Scientist: What surface does the binder cover on this target, a bacterial GTP-dependent dephospho-CoA kinase?

Colleague: It lies along an exposed strand edge and spreads over the neighboring helices and loops, a mix of hydrophobic patches, backbone groups and charged side chains. All structures here are computed, and so is every verdict on whether a change strengthens, weakens or maintains binding; nothing is measured.

Scientist: The target sequence is: MRKGEIDREGRLTLPDNLRPQLQQPMGLVLHGDMIEKSIEKNKQNFLITVGDVATKTLLDNGITPTLAIIDNKVERKPYTGLKKYRAQLAKSKKVTSGPGYISREAMQALKVRPFKGVIEVNGEEDLLALPAIAYAPLGSVVYYGQPPIAAWACGPILEGLVEIAVTDESKKNAQELLEQFL

The starting binder is: GISAERVVRYLLRQARTGFTVDEEIIRRVERAVEEALRRGAPAVQATLTDEDGDEATLAVPLVFLLSR

The two are predicted to dock like this:
């Protein structure tokens, strides 16, 4: 069986050897005013947010994401920061996915066209950045929150917002990682 | 192998923030590549600052650079 194929329960499970790779940011981590600059520059693009903090960040800047993937939690605790944006987020598709796997229904929701709306995740949504990049239109920009990393081989990474342009390269990178799921 | 040129090309294709890639950014990336290679690090990491003093951190796992 090829790695990355959906298992008998229709899900892709994160193998332990990939976990350190996925803890690394996959792009440019924006800090402070650079976040607002990025959002303003990209406001005409298809914008995808993964996570409640990234979604709130765009909405606070007056930008509704084309696709928002949320779970109403931050660091596994309930998060109410999106309540004031209920109208922008009202029609959601609800899926169950994670922790530690991507479900068939989450994969299918990210294949639905047009590529837009709100996906509300029961579980953990962080792994969904990978299929979001893999399936998004070329020219999209994916944003997700980066928690601080205190130390690792290259030095610490401060908390910020990751920006990923959806290109042939980033789609291929995401697809290759997904193929290693069990 | 990994060269600063490949990392700069990756940065140019990924960045949507309005960074102007000038000679100073290229030199910072060159030093980050040299540091990653010398230490045997799993990623290239560099802090970039624009003319306004605003910061971003480039972080590129080497697996993304080697698969090409």
């Amino acid at each position: 069986m090829r790695k990355g194929e959906i298992d008998r329960e229709g899900r892709l499970t994160l193998p332990d050897n990939l976990r350190p790779q996925l803890q690394q940011p996959m792009g440019l981590v924006l800090h402070g005013d650079m976040i607002e600059k990025s959002i303003e520059k990209n406001k005409q693009n298809f914008l995808i947010t993964v996570g409640d903090v990234a979604t709130k960040t765009l909405l606070d800047n007056g930008i509704t994401p084309t696709l928002a993937i949320i779970d109403n939690k931050v660091e596994r605790k309930p998060y109410t920061g999106l309540k004031k944006y209920r109208a922008q987020l009202a029609k959601s598709k609800k899926v169950t996915s994670g922790p530690g796997y991507i479900s068939r229904e989450a994969m299918q929701a990210l294949k639905v066209r047009p590529f837009k709306g709100v996906i509300e995740v029961n579980g953990e949504e962080d792994l969904l950045a990978l299929p979001a990049i893999a399936y998004a239109p070329l020219g999209s920009v994916v944003y997700y929150g980066q928690p601080p990393i205190a130390a690792w081989a290259c030095g610490p990474i401060l908390e910020g917002l990751v920006e990923i342009a959806v290109t042939d390269e980033s789609k291929k990178n995401a697809q290759e990682l997904l193929e290693q799921f069990l | 192998g990994i060269s600063a040129e490949r990392v700069v090309r990756y940065l140019l294709r990924q960045a949507r923030t309005g960074f102007t890639v000038d000679e100073e950014i290229i030199r910072r990336v060159e030093r980050a590549v040299e540091e990653a290679l010398r230490r045997g690090a799993p990623a290239v990491q560099a802090t970039l600052t624009d003319e306004d003093g605003d910061e971003a951190t480039l972080a590129v796992p080497l697996v993304f650079l080697l698969s090409r």

How do they fit together?

Colleague: The binder's second strand pairs with target G27, V29 and H31. Its first helix reaches target M26, A165 and E169, while binder D50, D52 and D54 form salt bridges with target K37. This design is the reference until a mutant improves on it.

Scientist: What does V to A at position 63 do?

Colleague: It is predicted to be harmless, with no real gain, so the reference stays. In the binder's C-terminal loop, V63 rests against target Q21, while alanine finds no steady partner. Binder Y10 and Q14 also lose hydrogen bonds to the target backbone, so the contacts don't explain the even result.

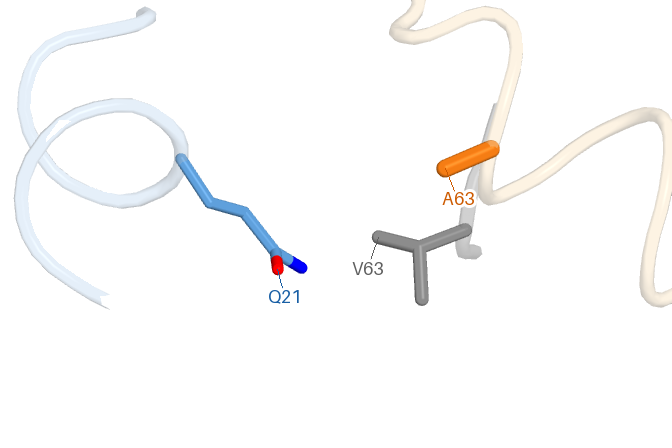
V to A at binder position 63 near target Q21, with the old side chain gray, the new one orange and target residues blue. Dashes in these pictures mark polar contacts in a single prediction; some don't hold up in repeat predictions, and the text doesn't count them.

Scientist: And Q to E at position 45?

Colleague: That is predicted to be very harmful. On the binder's first strand, Q45 touches target C154 and I157 and hydrogen-bonds to the backbone of P156. The mutant has no reliable docked arrangement. Glutamate cannot donate a hydrogen bond as glutamine does, and its charge probably suits this largely nonpolar loop poorly.

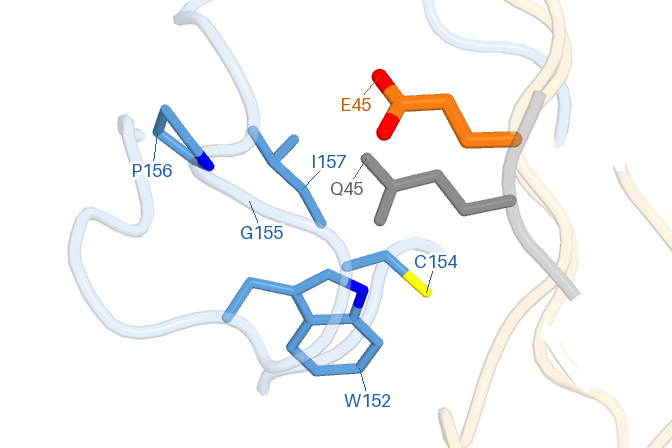
Q to E at binder position 45, with target W152, C154, G155, P156 and I157.

Scientist: What about A to S at position 59?

Colleague: This change is predicted to be helpful, and the mutant becomes the reference. On the binder's second strand, A59 sits against target P25 and pairs with the backbone of G27. Serine keeps both and adds a hydrogen bond to the P25 backbone. A small hydroxyl plausibly secures the strand pairing without crowding it, although binder T57 and R68 lose hydrogen bonds.

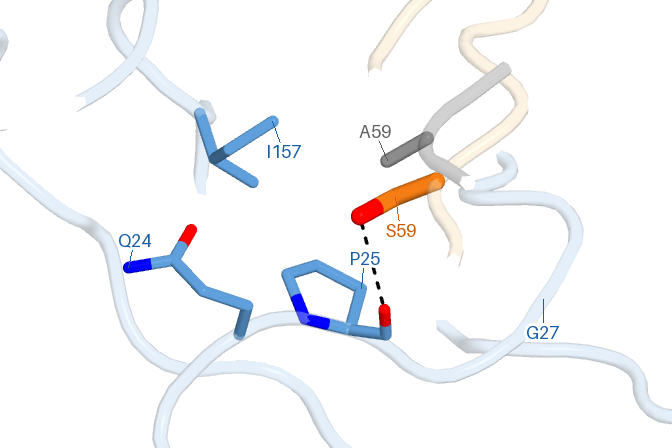
A to S at binder position 59, with target Q24, P25, G27 and I157.

Scientist: With S59 in place, what does V to A at position 63 do?

Colleague: Now it is predicted to be very helpful, and this mutant takes over as the reference. Binder V63 here touches target Q21 and L177, with a backbone hydrogen bond to Q21. Alanine gives up only L177. Elsewhere, binder T17 gains a hydrogen bond to target E163, Q45 gains one to the G155 backbone, and A56 meets M34. The smaller residue may let the binder settle differently, and its effect evidently depends on the surrounding sequence.

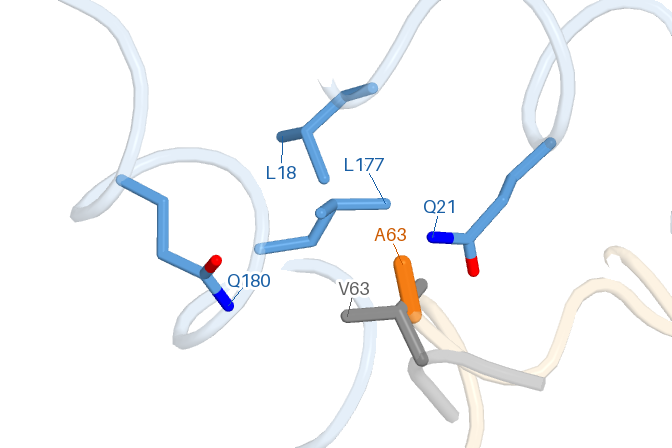
V to A at binder position 63, with target L18, Q21, L177 and Q180.

Scientist: How does F to Y at position 64 fare?

Colleague: The prediction is that it is harmful. F64, in the binder's C-terminal loop, nestles among target M26, L130, S170, N173, A174 and L177. Tyrosine instead hydrogen-bonds to E169 and touches N173, and the binder shifts. Its hydroxyl may be unwelcome in that mostly hydrophobic pocket.

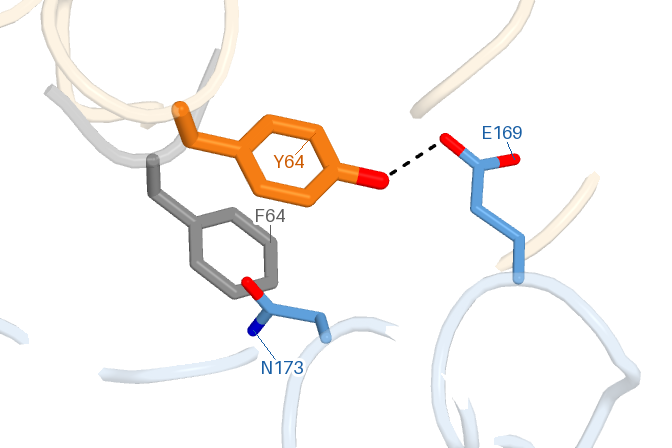
F to Y at binder position 64, with the old binder overlaid on the new pose and target E169 and N173 shown.

Scientist: And F to A at position 64?

Colleague: It too is predicted to be harmful. Alanine makes no lasting contact with the target, and the binder again moves, with Y10 leaving target E169 and S170. A methyl group presumably cannot replace the ring's packing in this design.

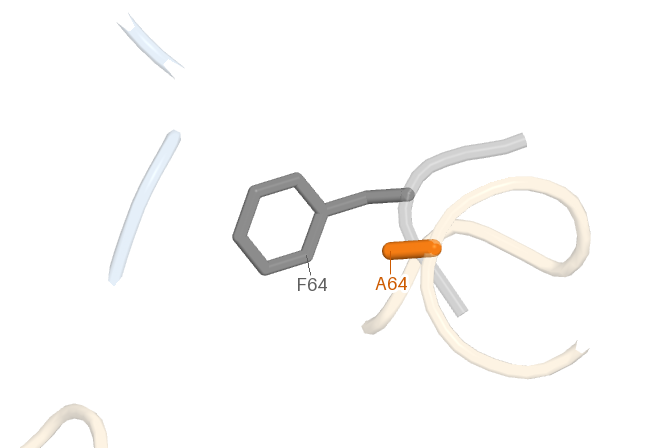
F to A at binder position 64, with the old binder overlaid on the new pose and no target residue near enough to show.

Scientist: What happens with T to K at position 17 together with P to L at position 42?

Colleague: The pair is predicted to be very harmful. T17, on the binder's first helix, hydrogen-bonds to target E163 and, through its backbone, to K41; lysine holds neither. Binder P42, in a loop, fits against target Q21, Q24, A153 and C154, whereas leucine touches P20 and Q21. Either loss could matter, and this mutant cannot separate them.

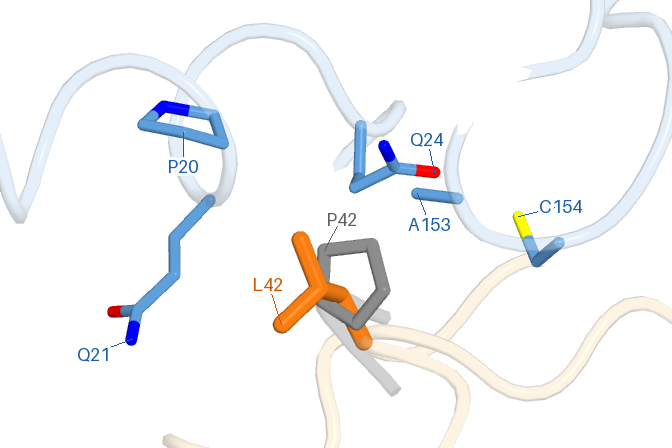
P to L at binder position 42, with target P20, Q21, Q24, A153 and C154.

Scientist: What about L to E at position 58?

Colleague: A very harmful change, by the prediction. L58, on the binder's pairing strand, lies against target G27 and L28. With glutamate, no trustworthy complex emerges. Burying a charge against that nonpolar stretch is probably too costly.

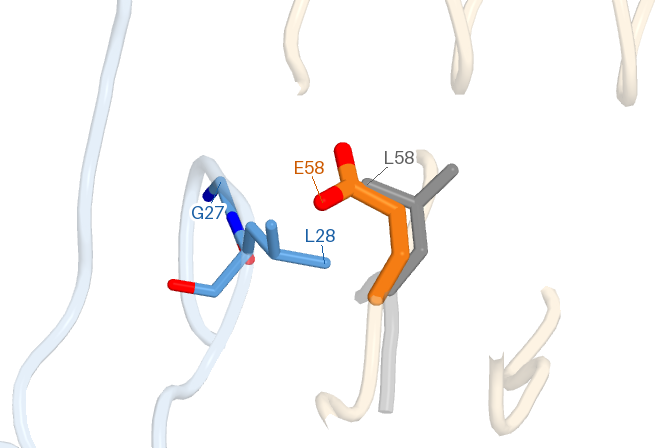
L to E at binder position 58, with target G27 and L28.

Scientist: What does F to W at position 64 give?

Colleague: That is expected to be very harmful. Tryptophan still reaches target M26 and L177 but loses L130, S170, N173 and A174. Taken with tyrosine and alanine, this suggests that the pocket selects for phenylalanine's shape as well as its hydrophobicity.

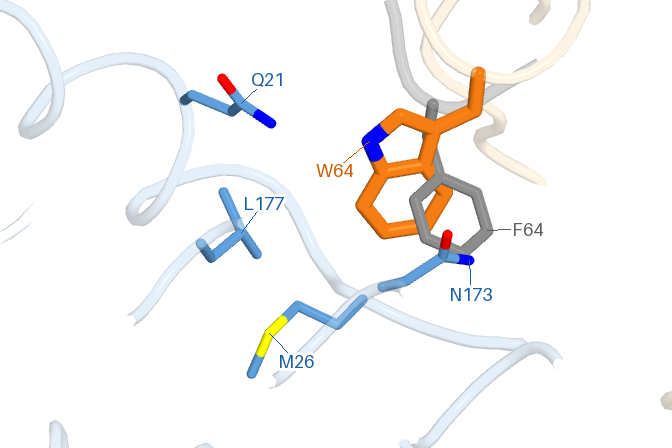
F to W at binder position 64, with the old binder overlaid on the new pose and target Q21, M26, N173 and L177 shown.

Scientist: And Y to W at position 10?

Colleague: The mutant's predicted effect is very harmful. Y10, on the binder's first helix, leans on target E169 and S170. Tryptophan contacts M26 and G27 instead, and binder T17 loses its hydrogen bond to target E163. The larger ring may unseat the helix.

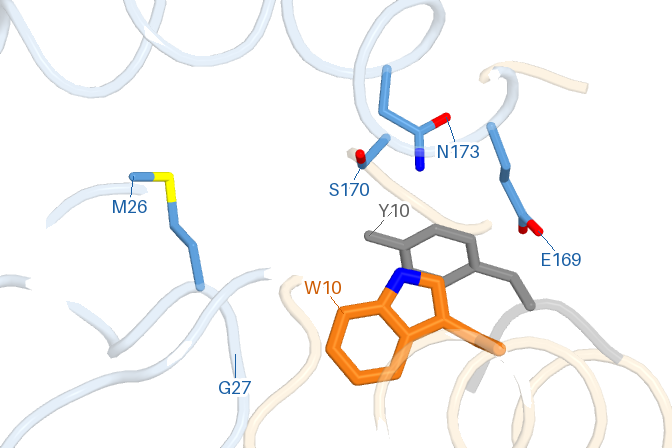
Y to W at binder position 10, with target M26, G27, E169, S170 and N173.

Scientist: How about Q to F at position 14 with F to V at position 19?

Colleague: Together they are predicted to be very harmful. Q14, on the binder's first helix, touches target A165 and hydrogen-bonds to its backbone. Phenylalanine has a backbone-to-backbone bond there, but its side chain lies against S170. In the following loop, binder F19 covers target L28 and M34, which valine no longer reliably reaches. Losing the amide or the hydrophobic cover could each contribute.

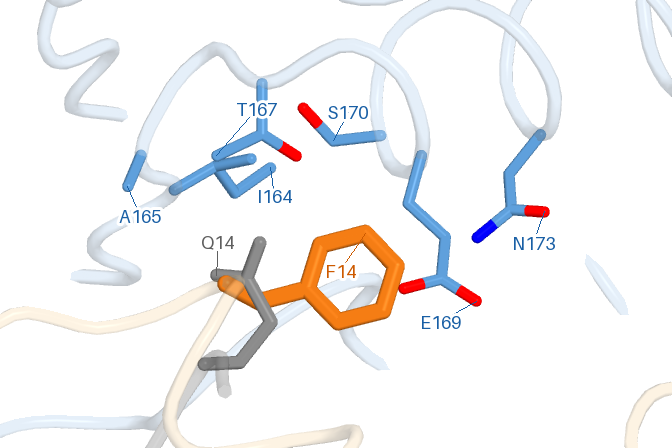
Q to F at binder position 14, with target I164, A165, T167, E169, S170 and N173.

Scientist: What comes of R to E at position 68?

Colleague: It is predicted to be harmful. R68, the binder's last residue, only grazes target E176 and E179. Glutamate puts a negative charge near E176, so repulsion is a likely cause, even at the rim of the interface.

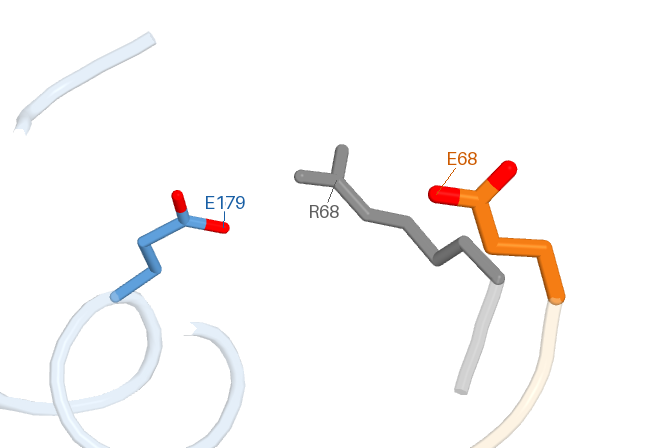
R to E at binder position 68, with target E179.

Scientist: And P to I at position 42?

Colleague: This one is predicted to be very harmful. Isoleucine touches target P20 and Q24 but loses Q21, A153 and C154. Leucine also lost A153 and C154, so proline's compact ring and constrained backbone probably help hold the binder loop against them.

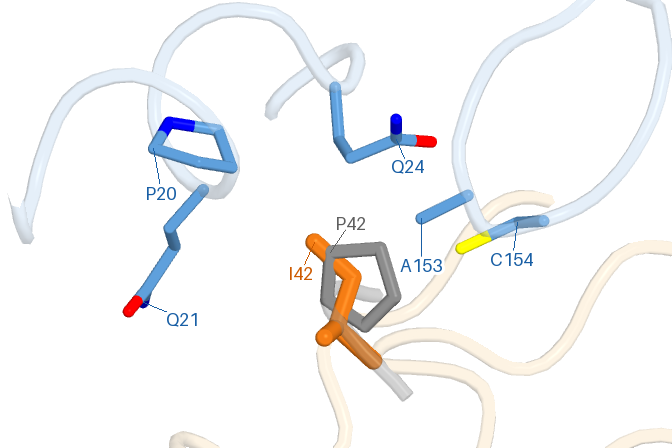
P to I at binder position 42, with target P20, Q21, Q24, A153 and C154.

Scientist: What does A to L at position 56 do?

Colleague: The predictions class it as harmful. A56, on the binder's second strand, touches target M34, and leucine adds L30. However, binder Q45 loses its hydrogen bond to target G155, and binder F64 its backbone bond to N173. The extra bulk may disturb the fit farther away.

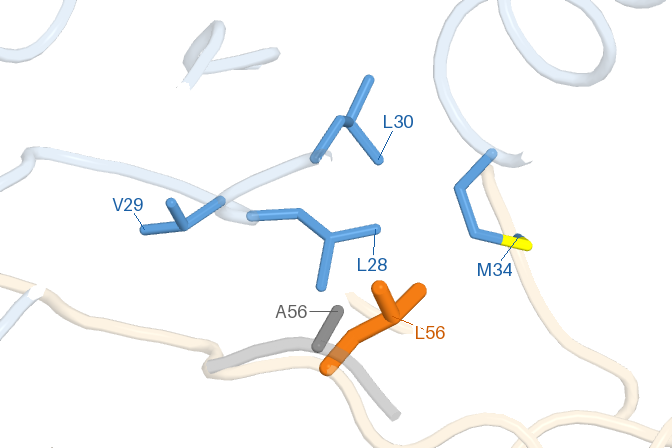
A to L at binder position 56, with target L28, V29, L30 and M34.

Scientist: And G to L at position 18 combined with F to A at position 64?

Colleague: The combination is predicted to be helpful and becomes the reference. G18, at the end of the binder's first helix, scarcely reaches the target, while leucine fills the space among target L28, L30, M34, S38 and K41. Binder A64 gives up most of phenylalanine's pocket and touches target E176 and L177. Binder R6 also gains a salt bridge to E176, and Y10 a hydrogen bond to the M26 backbone. Since A64 alone is predicted to be harmful, L18 probably supplies the gain, though without a mutant carrying L18 alone, the two may be cooperating.

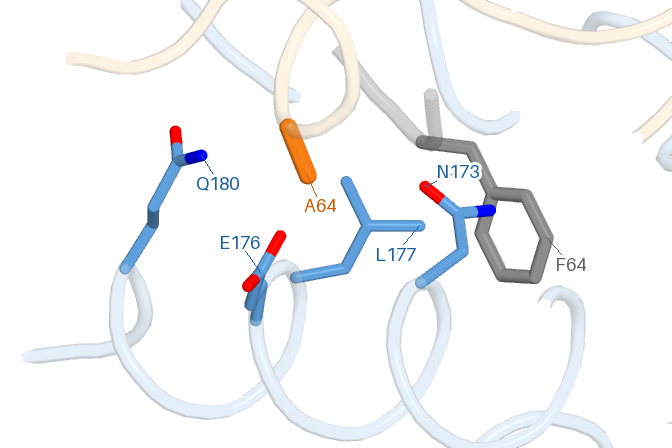
F to A at binder position 64, with the old binder overlaid on the new pose and target N173, E176, L177 and Q180 shown.

Scientist: Which design is best overall?

Colleague: That last mutant, carrying L18, S59, A63 and A64. It is predicted to bind far better than the start, with a confidently modelled interface.

Its sequence is: GISAERVVRYLLRQARTLFTVDEEIIRRVERAVEEALRRGAPAVQATLTDEDGDEATLSVPLAALLSR

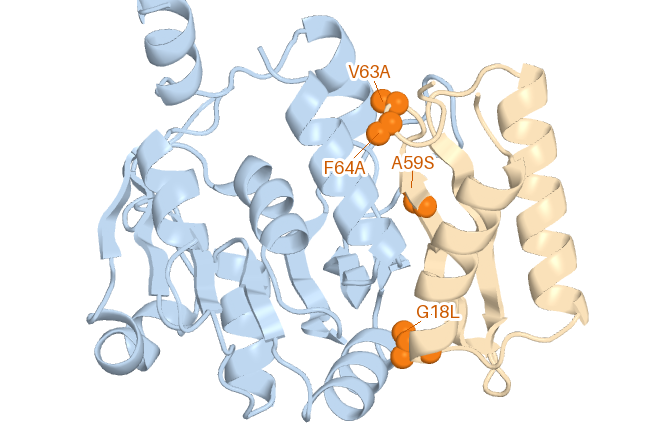
The final complex, with the target pale blue, the binder pale orange and side chains that differ from the start as orange spheres.

Scientist: So what does this target want from a binder?

Colleague: The predictions favor a strand paired with target P25 through V29, with a small hydroxyl at binder position 59 and a small side chain at 56. They favor hydrophobic cover around target L28 and M34 from binder L18, F19 and L58. Binder P42 and neutral Q45 suit the target loop around C154, while Y10, Q14 and T17 seat the first helix. Salt bridges to target K37 and E169 appear in both the starting and final models, though no mutant tests them directly.

Alanine is favored at binder position 63 once S59 is present. At 64, phenylalanine beats every single substitution tried, and alanine comes out ahead only alongside L18. The things to avoid are glutamate at binder positions 45, 58 and 68, larger rings at 10 and 64, and bulkier aliphatic side chains at 42 and 56.